Changes to a minibinder against a Synechococcus S1 motif domain-containing protein

The binder covers a surface made of several strands, neighbouring loops and a few helical residues, where hydrophobic side chains lie among acidic groups and arginines. This surface belongs to an S1 motif domain-containing protein from an unclassified Synechococcus, and the 90-residue minibinder meets it with helices 1 and 2.

Target sequence: MARKNRRKIRGTDGDDELIGTKKKNKLYGYDGDDVIDGGAGGKNKAWGGNGADTFVTRDSKGYLKIMDFEVGRDLIEFCGCASTRIEMRGDNAWILKGSTVKAVVVGVDESDLTMDFANGIIF

Starting binder sequence: DVTMRDLFRIFVRIVRRRGGPLSREVLKDLMRFLLDMHREGRLDDLDVVEREARRRFRHVPHLDVLVAMAREFVEEVAELRRELERARRQ

All structures and outcomes here are computed predictions, untested by experiment. Each round alters the current lead, the best design so far, beginning with the starting binder.

1. Phenylalanine 8 to tryptophan on helix 1 comes with arginine 32 to isoleucine on helix 2. Phe8 rests against target Arg73, Asp74, Leu75 and Phe123, while Arg32 only grazes target Thr114 and Met115. The predicted effect on binding is positive, and this variant becomes the current lead. Trp8 keeps the old contacts, adds target Gly72 and hydrogen bonds to the backbone of target Arg73, while Ile32 meets target Phe123. The indole NH and the added hydrophobic contact may both help, but this round cannot separate them.

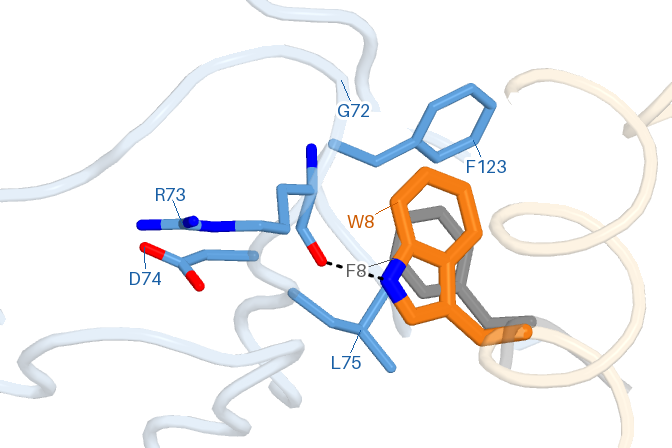
Phenylalanine 8 to tryptophan, with the old side chain in gray, the new in orange, and target Gly72, Arg73, Asp74, Leu75 and Phe123 in blue. Each close-up shows one of several predicted models, with close polar atoms joined by dashes; the text goes by what most predictions agree on, which may be fewer bonds.

2. Lysine 28 to leucine changes a helix 2 residue that lies against target Phe123. As a variant of the current lead, this is a weaker predicted binder and is set aside. Leu28 still touches Phe123, but binder Trp8 loses target Gly72 and binder Met31 loses target Phe123. The branched side chain may nudge its neighbours out of place.

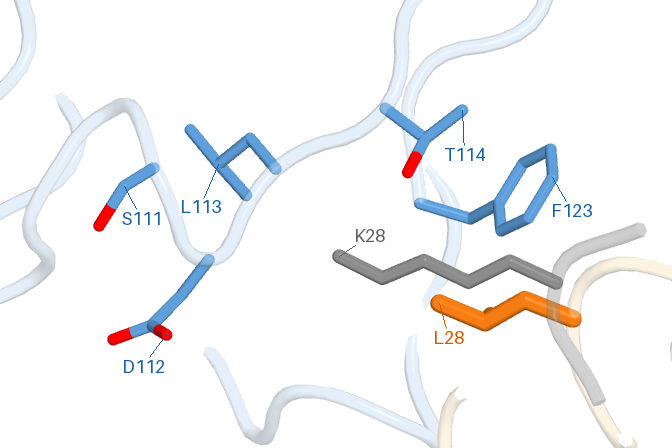
Lysine 28 to leucine, near target Asp112, Thr114 and Phe123.

3. This round combines arginine 5 to serine, tryptophan 8 to tyrosine, arginine 9 to phenylalanine and lysine 28 to histidine. On helix 1, Arg5 forms a salt bridge with target Glu77, Trp8 hydrogen bonds to the target backbone at Arg73, and Arg9 does so at Asp33 and Ala52. Lys28 touches target Phe123. With these changes in place, the modelled binder appears to fall far short of the current lead, which stays. No reliable pose emerges. Losing both arginines' polar contacts is a plausible cause, though no change is isolated.

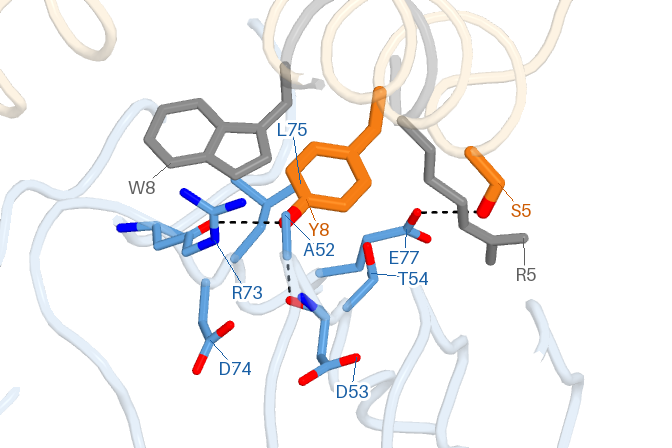
Tryptophan 8 to tyrosine and arginine 5 to serine, with target Thr54, Arg73, Leu75 and Glu77.

4. The changes are methionine 4 to serine, arginine 5 to asparagine, arginine 9 to aspartate and leucine 35 to serine. Met4 on helix 1 touches target Asn119 and Ile121, Leu35 on helix 2 touches the same asparagine, and the arginines engage target Glu77, Asp33 and Ala52. Introducing these changes is expected to lower binding sharply, and none is kept. The binder cannot be placed with confidence, perhaps because it sheds hydrophobic surface and turns more negative opposite an acidic patch.

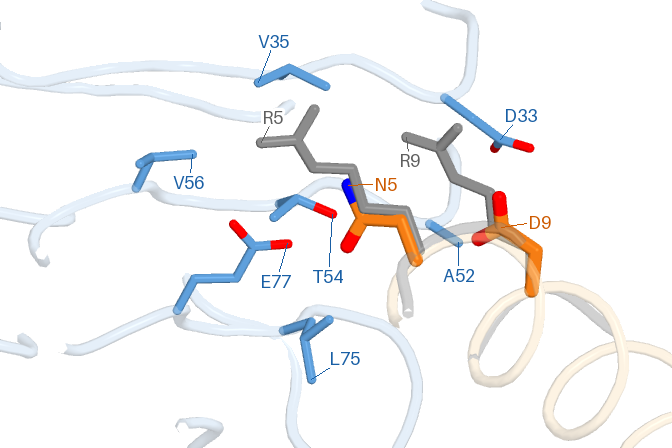
Arginine 5 to asparagine and arginine 9 to aspartate, laid onto the earlier pose near target Asp33, Ala52 and Glu77.

5. Leucine 35 to asparagine puts a polar group of similar size where the leucine meets target Asn119. The computed effect on binding is about neutral, so the current lead stands. Asn35 keeps the contact, binder Asp36 gains a hydrogen bond to target Asn119, and binder Lys28 reaches target Thr114 and the backbone of target Ser111. The position seems not to need a large hydrophobic group.

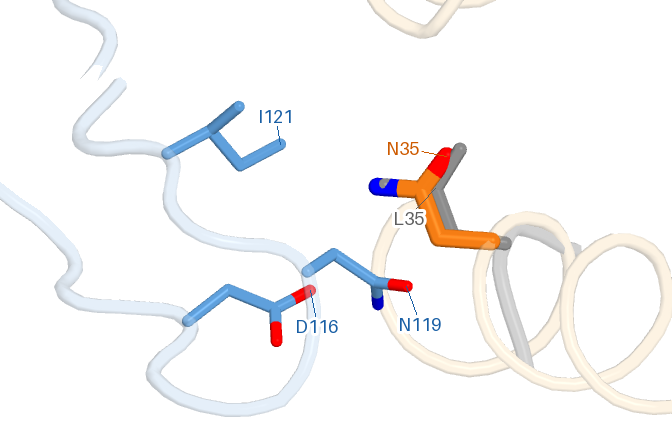
Leucine 35 to asparagine, beside target Asp116, Asn119 and Ile121.

6. Tryptophan 8 to histidine replaces the ring that spans target Gly72 through Leu75 and Phe123. This variant is predicted to be a weaker binder than the current lead, so Trp8 stays. His8 retains the backbone hydrogen bond to target Arg73 but packs against only Asp74 and Leu75. The breadth of the indole therefore seems to matter beyond its hydrogen bond.

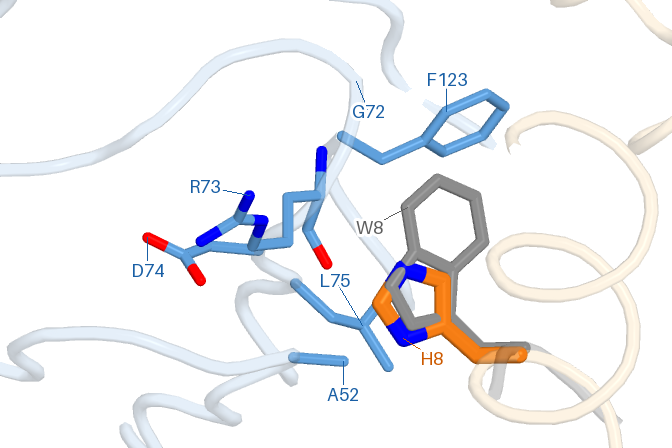
Tryptophan 8 to histidine, among target Arg73, Asp74, Leu75 and Phe123.

7. Lysine 28 to alanine shortens the side chain lying on target Phe123 to a methyl group. With alanine in place, the modelled binder appears to outbind the current lead, and replaces it. Ala28 touches both target Thr114 and Phe123. Given the leucine result, the likely advantage is small size, which may let helix 2 settle against the target.

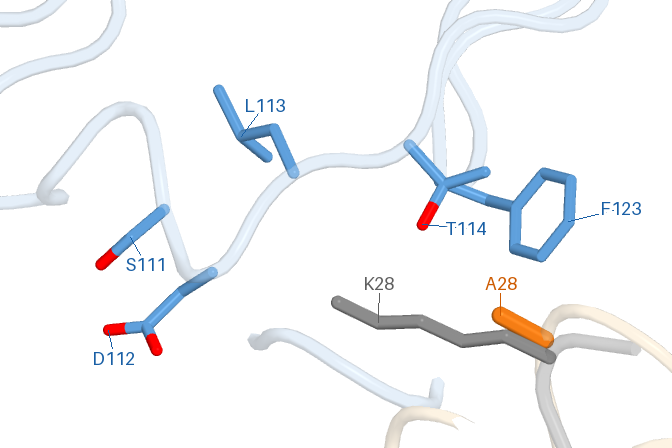
Lysine 28 to alanine, near target Asp112, Thr114 and Phe123.

8. Tryptophan 8 to glutamate puts an acid in place of the ring covering target Gly72 through Leu75 and Phe123. Introducing it is predicted to lower binding greatly, and it is dropped. The model finds no dependable arrangement for the complex. A carboxylate probably covers the hydrophobic residues poorly and may be repelled by target Asp74.

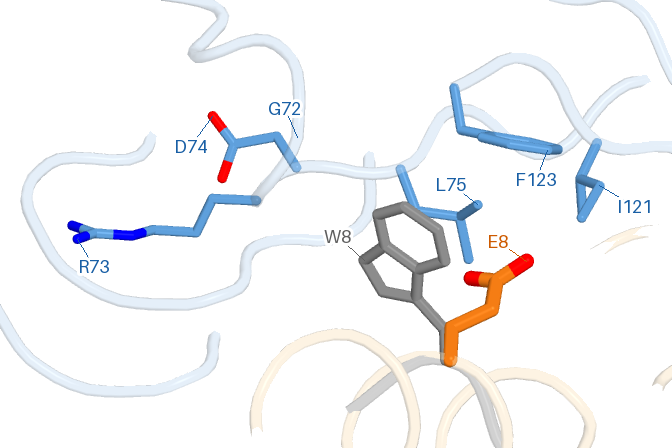
Tryptophan 8 to glutamate, laid onto the earlier pose with target Asp74, Leu75 and Phe123.

9. Leucine 35 to alanine trims the side chain facing target Asn119. The effect on predicted binding is positive, and the change joins the current lead. Ala35 still touches Asn119, binder Asp36 hydrogen bonds to that residue, and binder Arg5 packs more consistently against target Glu77. The Asp36 bond also appears with Asn35 without a gain, so alanine's small size or preference for helices may be the difference.

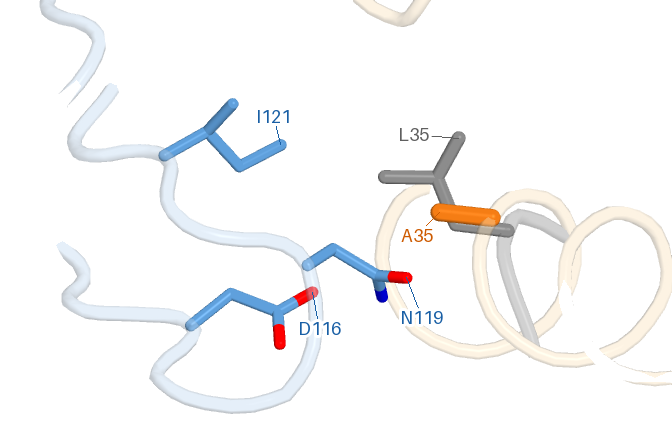
Leucine 35 to alanine, beside target Asp116, Asn119 and Ile121.

10. Arginine 5 to glycine is paired with arginine 24 to lysine. Arg5 lies across target Val35 and Thr54 and pairs with Glu77, while Arg24 on helix 2 only brushes target Asp112. The variant is a weaker computed binder than the current lead and is not kept. Lys24 forms a salt bridge with target Asp112, but Gly5 hardly reaches the target, binder Arg9 loses target Ala52, and binder Ala28 loses target Thr114. Removing Arg5 probably outweighs the new ion pair.

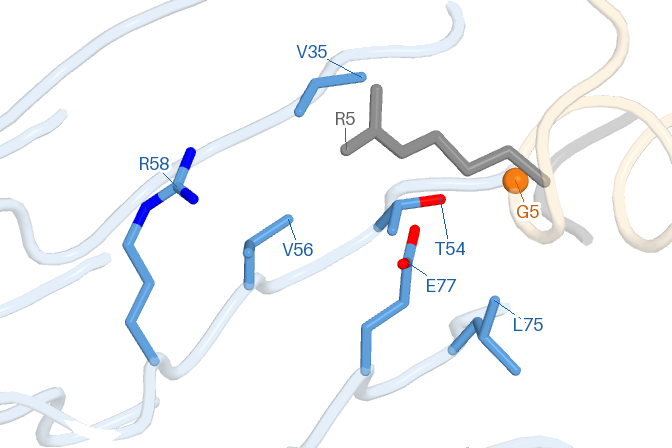
Arginine 5 to glycine, opposite target Val35, Thr54, Arg58 and Glu77.

11. Methionine 4 to tyrosine comes with alanine 35 to threonine. Both old residues touch target Asn119, and Met4 also reaches target Ile121. With the pair in place, the modelled binder appears to underperform the current lead by a wide margin, and both are discarded. Each new residue hydrogen bonds to Asn119, but the Ile121 contact disappears and binder Ile32 loses target Asp116. The added bulk may cost more in fit than the hydrogen bonds return.

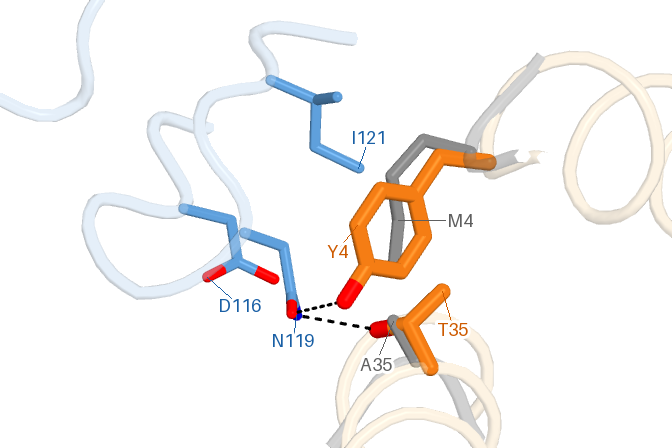
Methionine 4 to tyrosine and alanine 35 to threonine, around target Asp116, Asn119 and Ile121.

12. Arginine 9 to lysine alters a residue that touches target Asp33 and hydrogen bonds to the backbone of target Ala52. Introducing lysine is expected to leave binding essentially intact, and the current lead keeps Arg9. Lys9 holds the Asp33 contact without the hydrogen bond, suggesting that a long, positive side chain is enough.

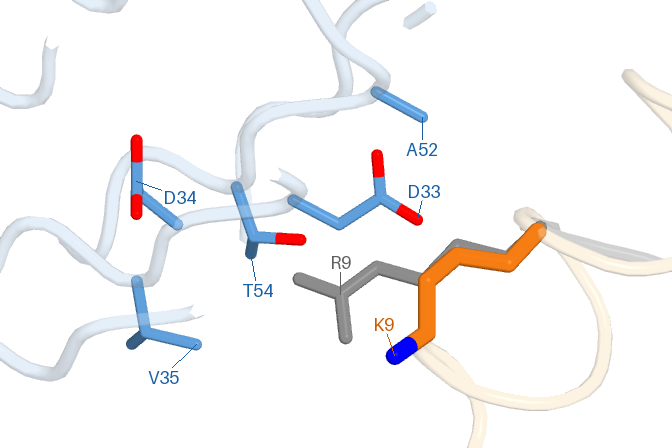
Arginine 9 to lysine, near target Asp33, Asp34 and Ala52.

13. Arginine 5 to aspartate now accompanies arginine 9 to lysine. Arg5 contacts target Val35, Thr54 and Glu77, and Arg9 contacts target Asp33 and Ala52. The predicted effect on binding is strongly negative, so the current lead stands. No trustworthy pose results. Since Lys9 alone is tolerated, Asp5 is the likely cause, setting a short, negative side chain opposite target Glu77.

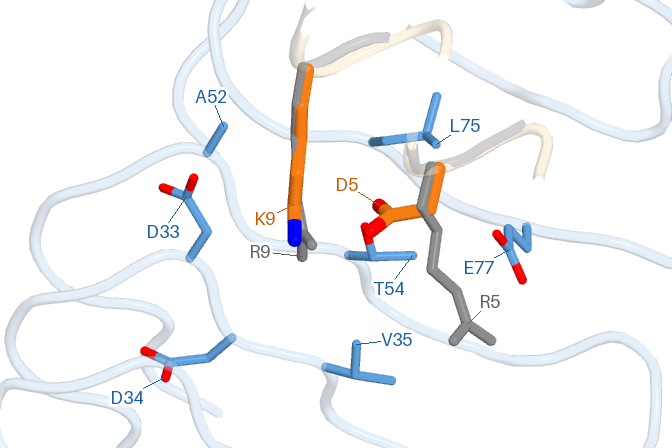
Arginine 5 to aspartate and arginine 9 to lysine, laid onto the earlier pose near target Asp33, Thr54 and Glu77.

14. Isoleucine 32 to arginine restores the starting residue where Ile32 sits against target Asp116 and Phe123. As a variant of the current lead, this is a far weaker predicted binder and is set aside. Its placement is uncertain. Despite the nearby aspartate, the site seems to prefer a compact hydrophobic group, which suggests that Ile32 contributes to the gain in round 1.

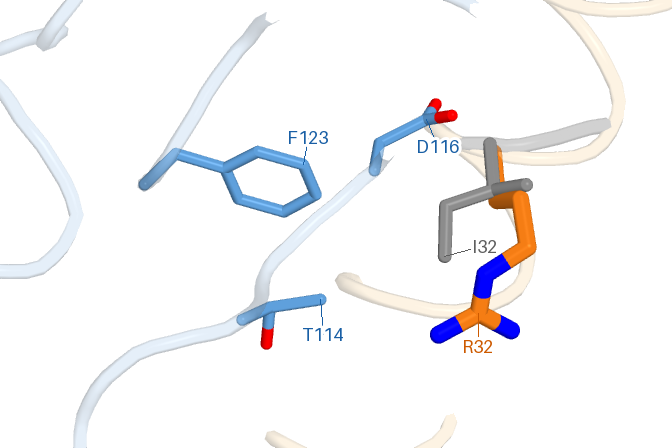
Isoleucine 32 to arginine, laid onto the earlier pose with target Thr114, Asp116 and Phe123.

15. Arginine 9 to glycine removes the side chain that reaches target Asp33 and Ala52. With glycine in place, the binder appears in the prediction to underperform the current lead, so Arg9 stays. Gly9 makes no consistent target contact. Lost reach and charge probably explain this, and glycine may also loosen helix 1.

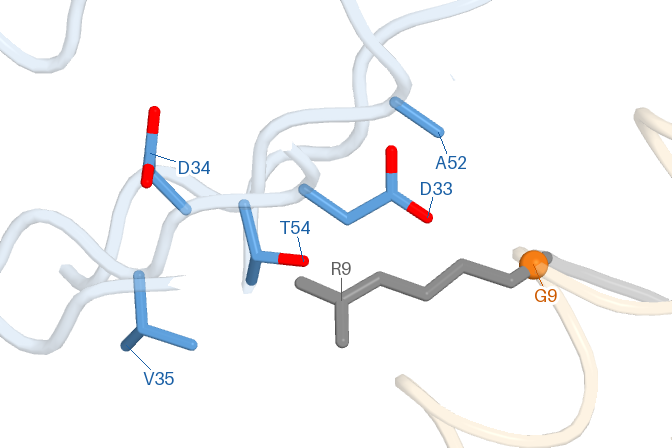
Arginine 9 to glycine, near target Asp33, Asp34 and Ala52.

16. Aspartate 6 to glutamine and arginine 16 to glutamate on helix 1 come with glutamate 76 to serine and glutamate 79 to arginine on helix 4. None of the old residues touches the target consistently. Introducing these changes is predicted to raise binding, and all four enter the current lead. Glu16 forms a salt bridge with target Arg73, the other three still lack steady contacts, and binder Arg24 settles against target Asp112. The charge reversal at position 16 is the most visible explanation, but it is not tested alone.

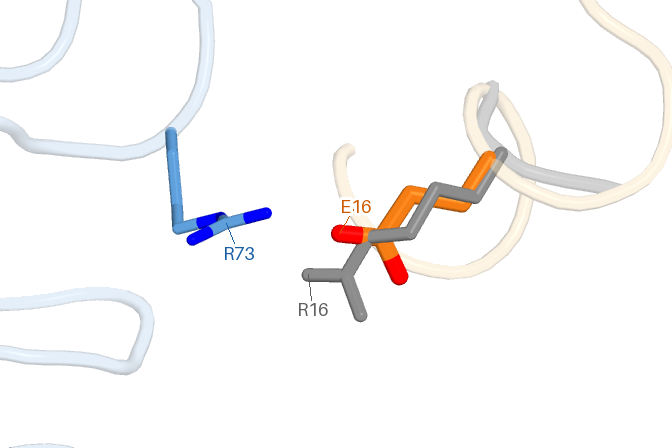
Arginine 16 to glutamate, opposite target Arg73.

17. The changes are methionine 4 to histidine, valine 12 to serine, arginine 24 to valine and alanine 28 to tyrosine. Met4 touches target Asn119 and Ile121, Val12 on helix 1 touches target Arg73, Arg24 pairs with target Asp112, and Ala28 meets target Thr114 and Phe123. The computed effect on binding is strongly negative, and none is kept. No convincing pose forms. Crowding at position 28, lost hydrophobic contact and the missing salt bridge could each contribute.

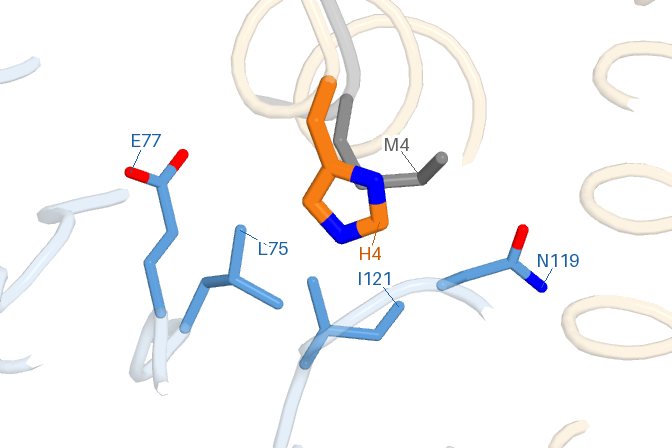
Methionine 4 to histidine, laid onto the earlier pose near target Asn119 and Ile121.

The best design is the lead from round 16, which has a confidently modelled interface and is predicted to bind far better than the start. It carries Gln6, Trp8, Glu16, Ala28, Ile32, Ala35, Ser76 and Arg79.

Final binder sequence: DVTMRQLWRIFVRIVERRGGPLSREVLADLMIFLADMHREGRLDDLDVVEREARRRFRHVPHLDVLVAMAREFVESVARLRRELERARRQ

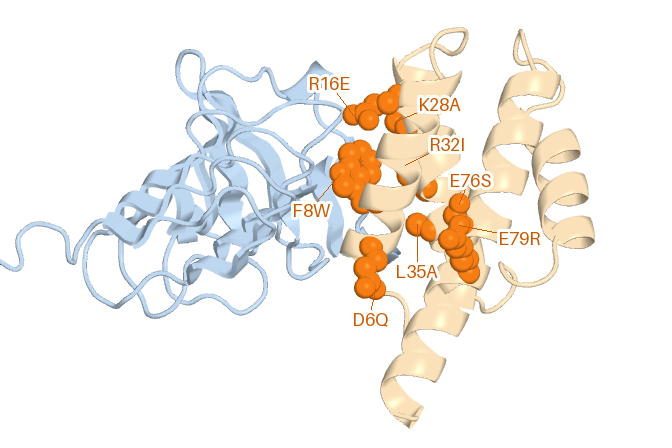
The final complex, with the target in pale blue, the binder in pale orange and side chains that differ from the start as orange spheres.

The predictions favor a hydrophobic centre around target Phe123, covered by binder Trp8, Met31 and Ile32, with the tryptophan also bonding to the target's loop backbone. Alanine is the preferred residue tried at binder positions 28 and 35. Binder Met4 covers target Ile121, though it is never changed alone.

Around this centre, they favor complementary charges: binder Arg5 against target Glu77, and arginine or lysine at position 9 near target Asp33. Less direct support exists for binder Glu16 against target Arg73 and binder Arg24 against target Asp112. They disfavor histidine or glutamate at binder position 8, leucine at 28, arginine at 32 and glycine at 9. Combined changes also argue against glycine or aspartate at 5, and against added bulk at 4 and 35 together, even when it brings new hydrogen bonds.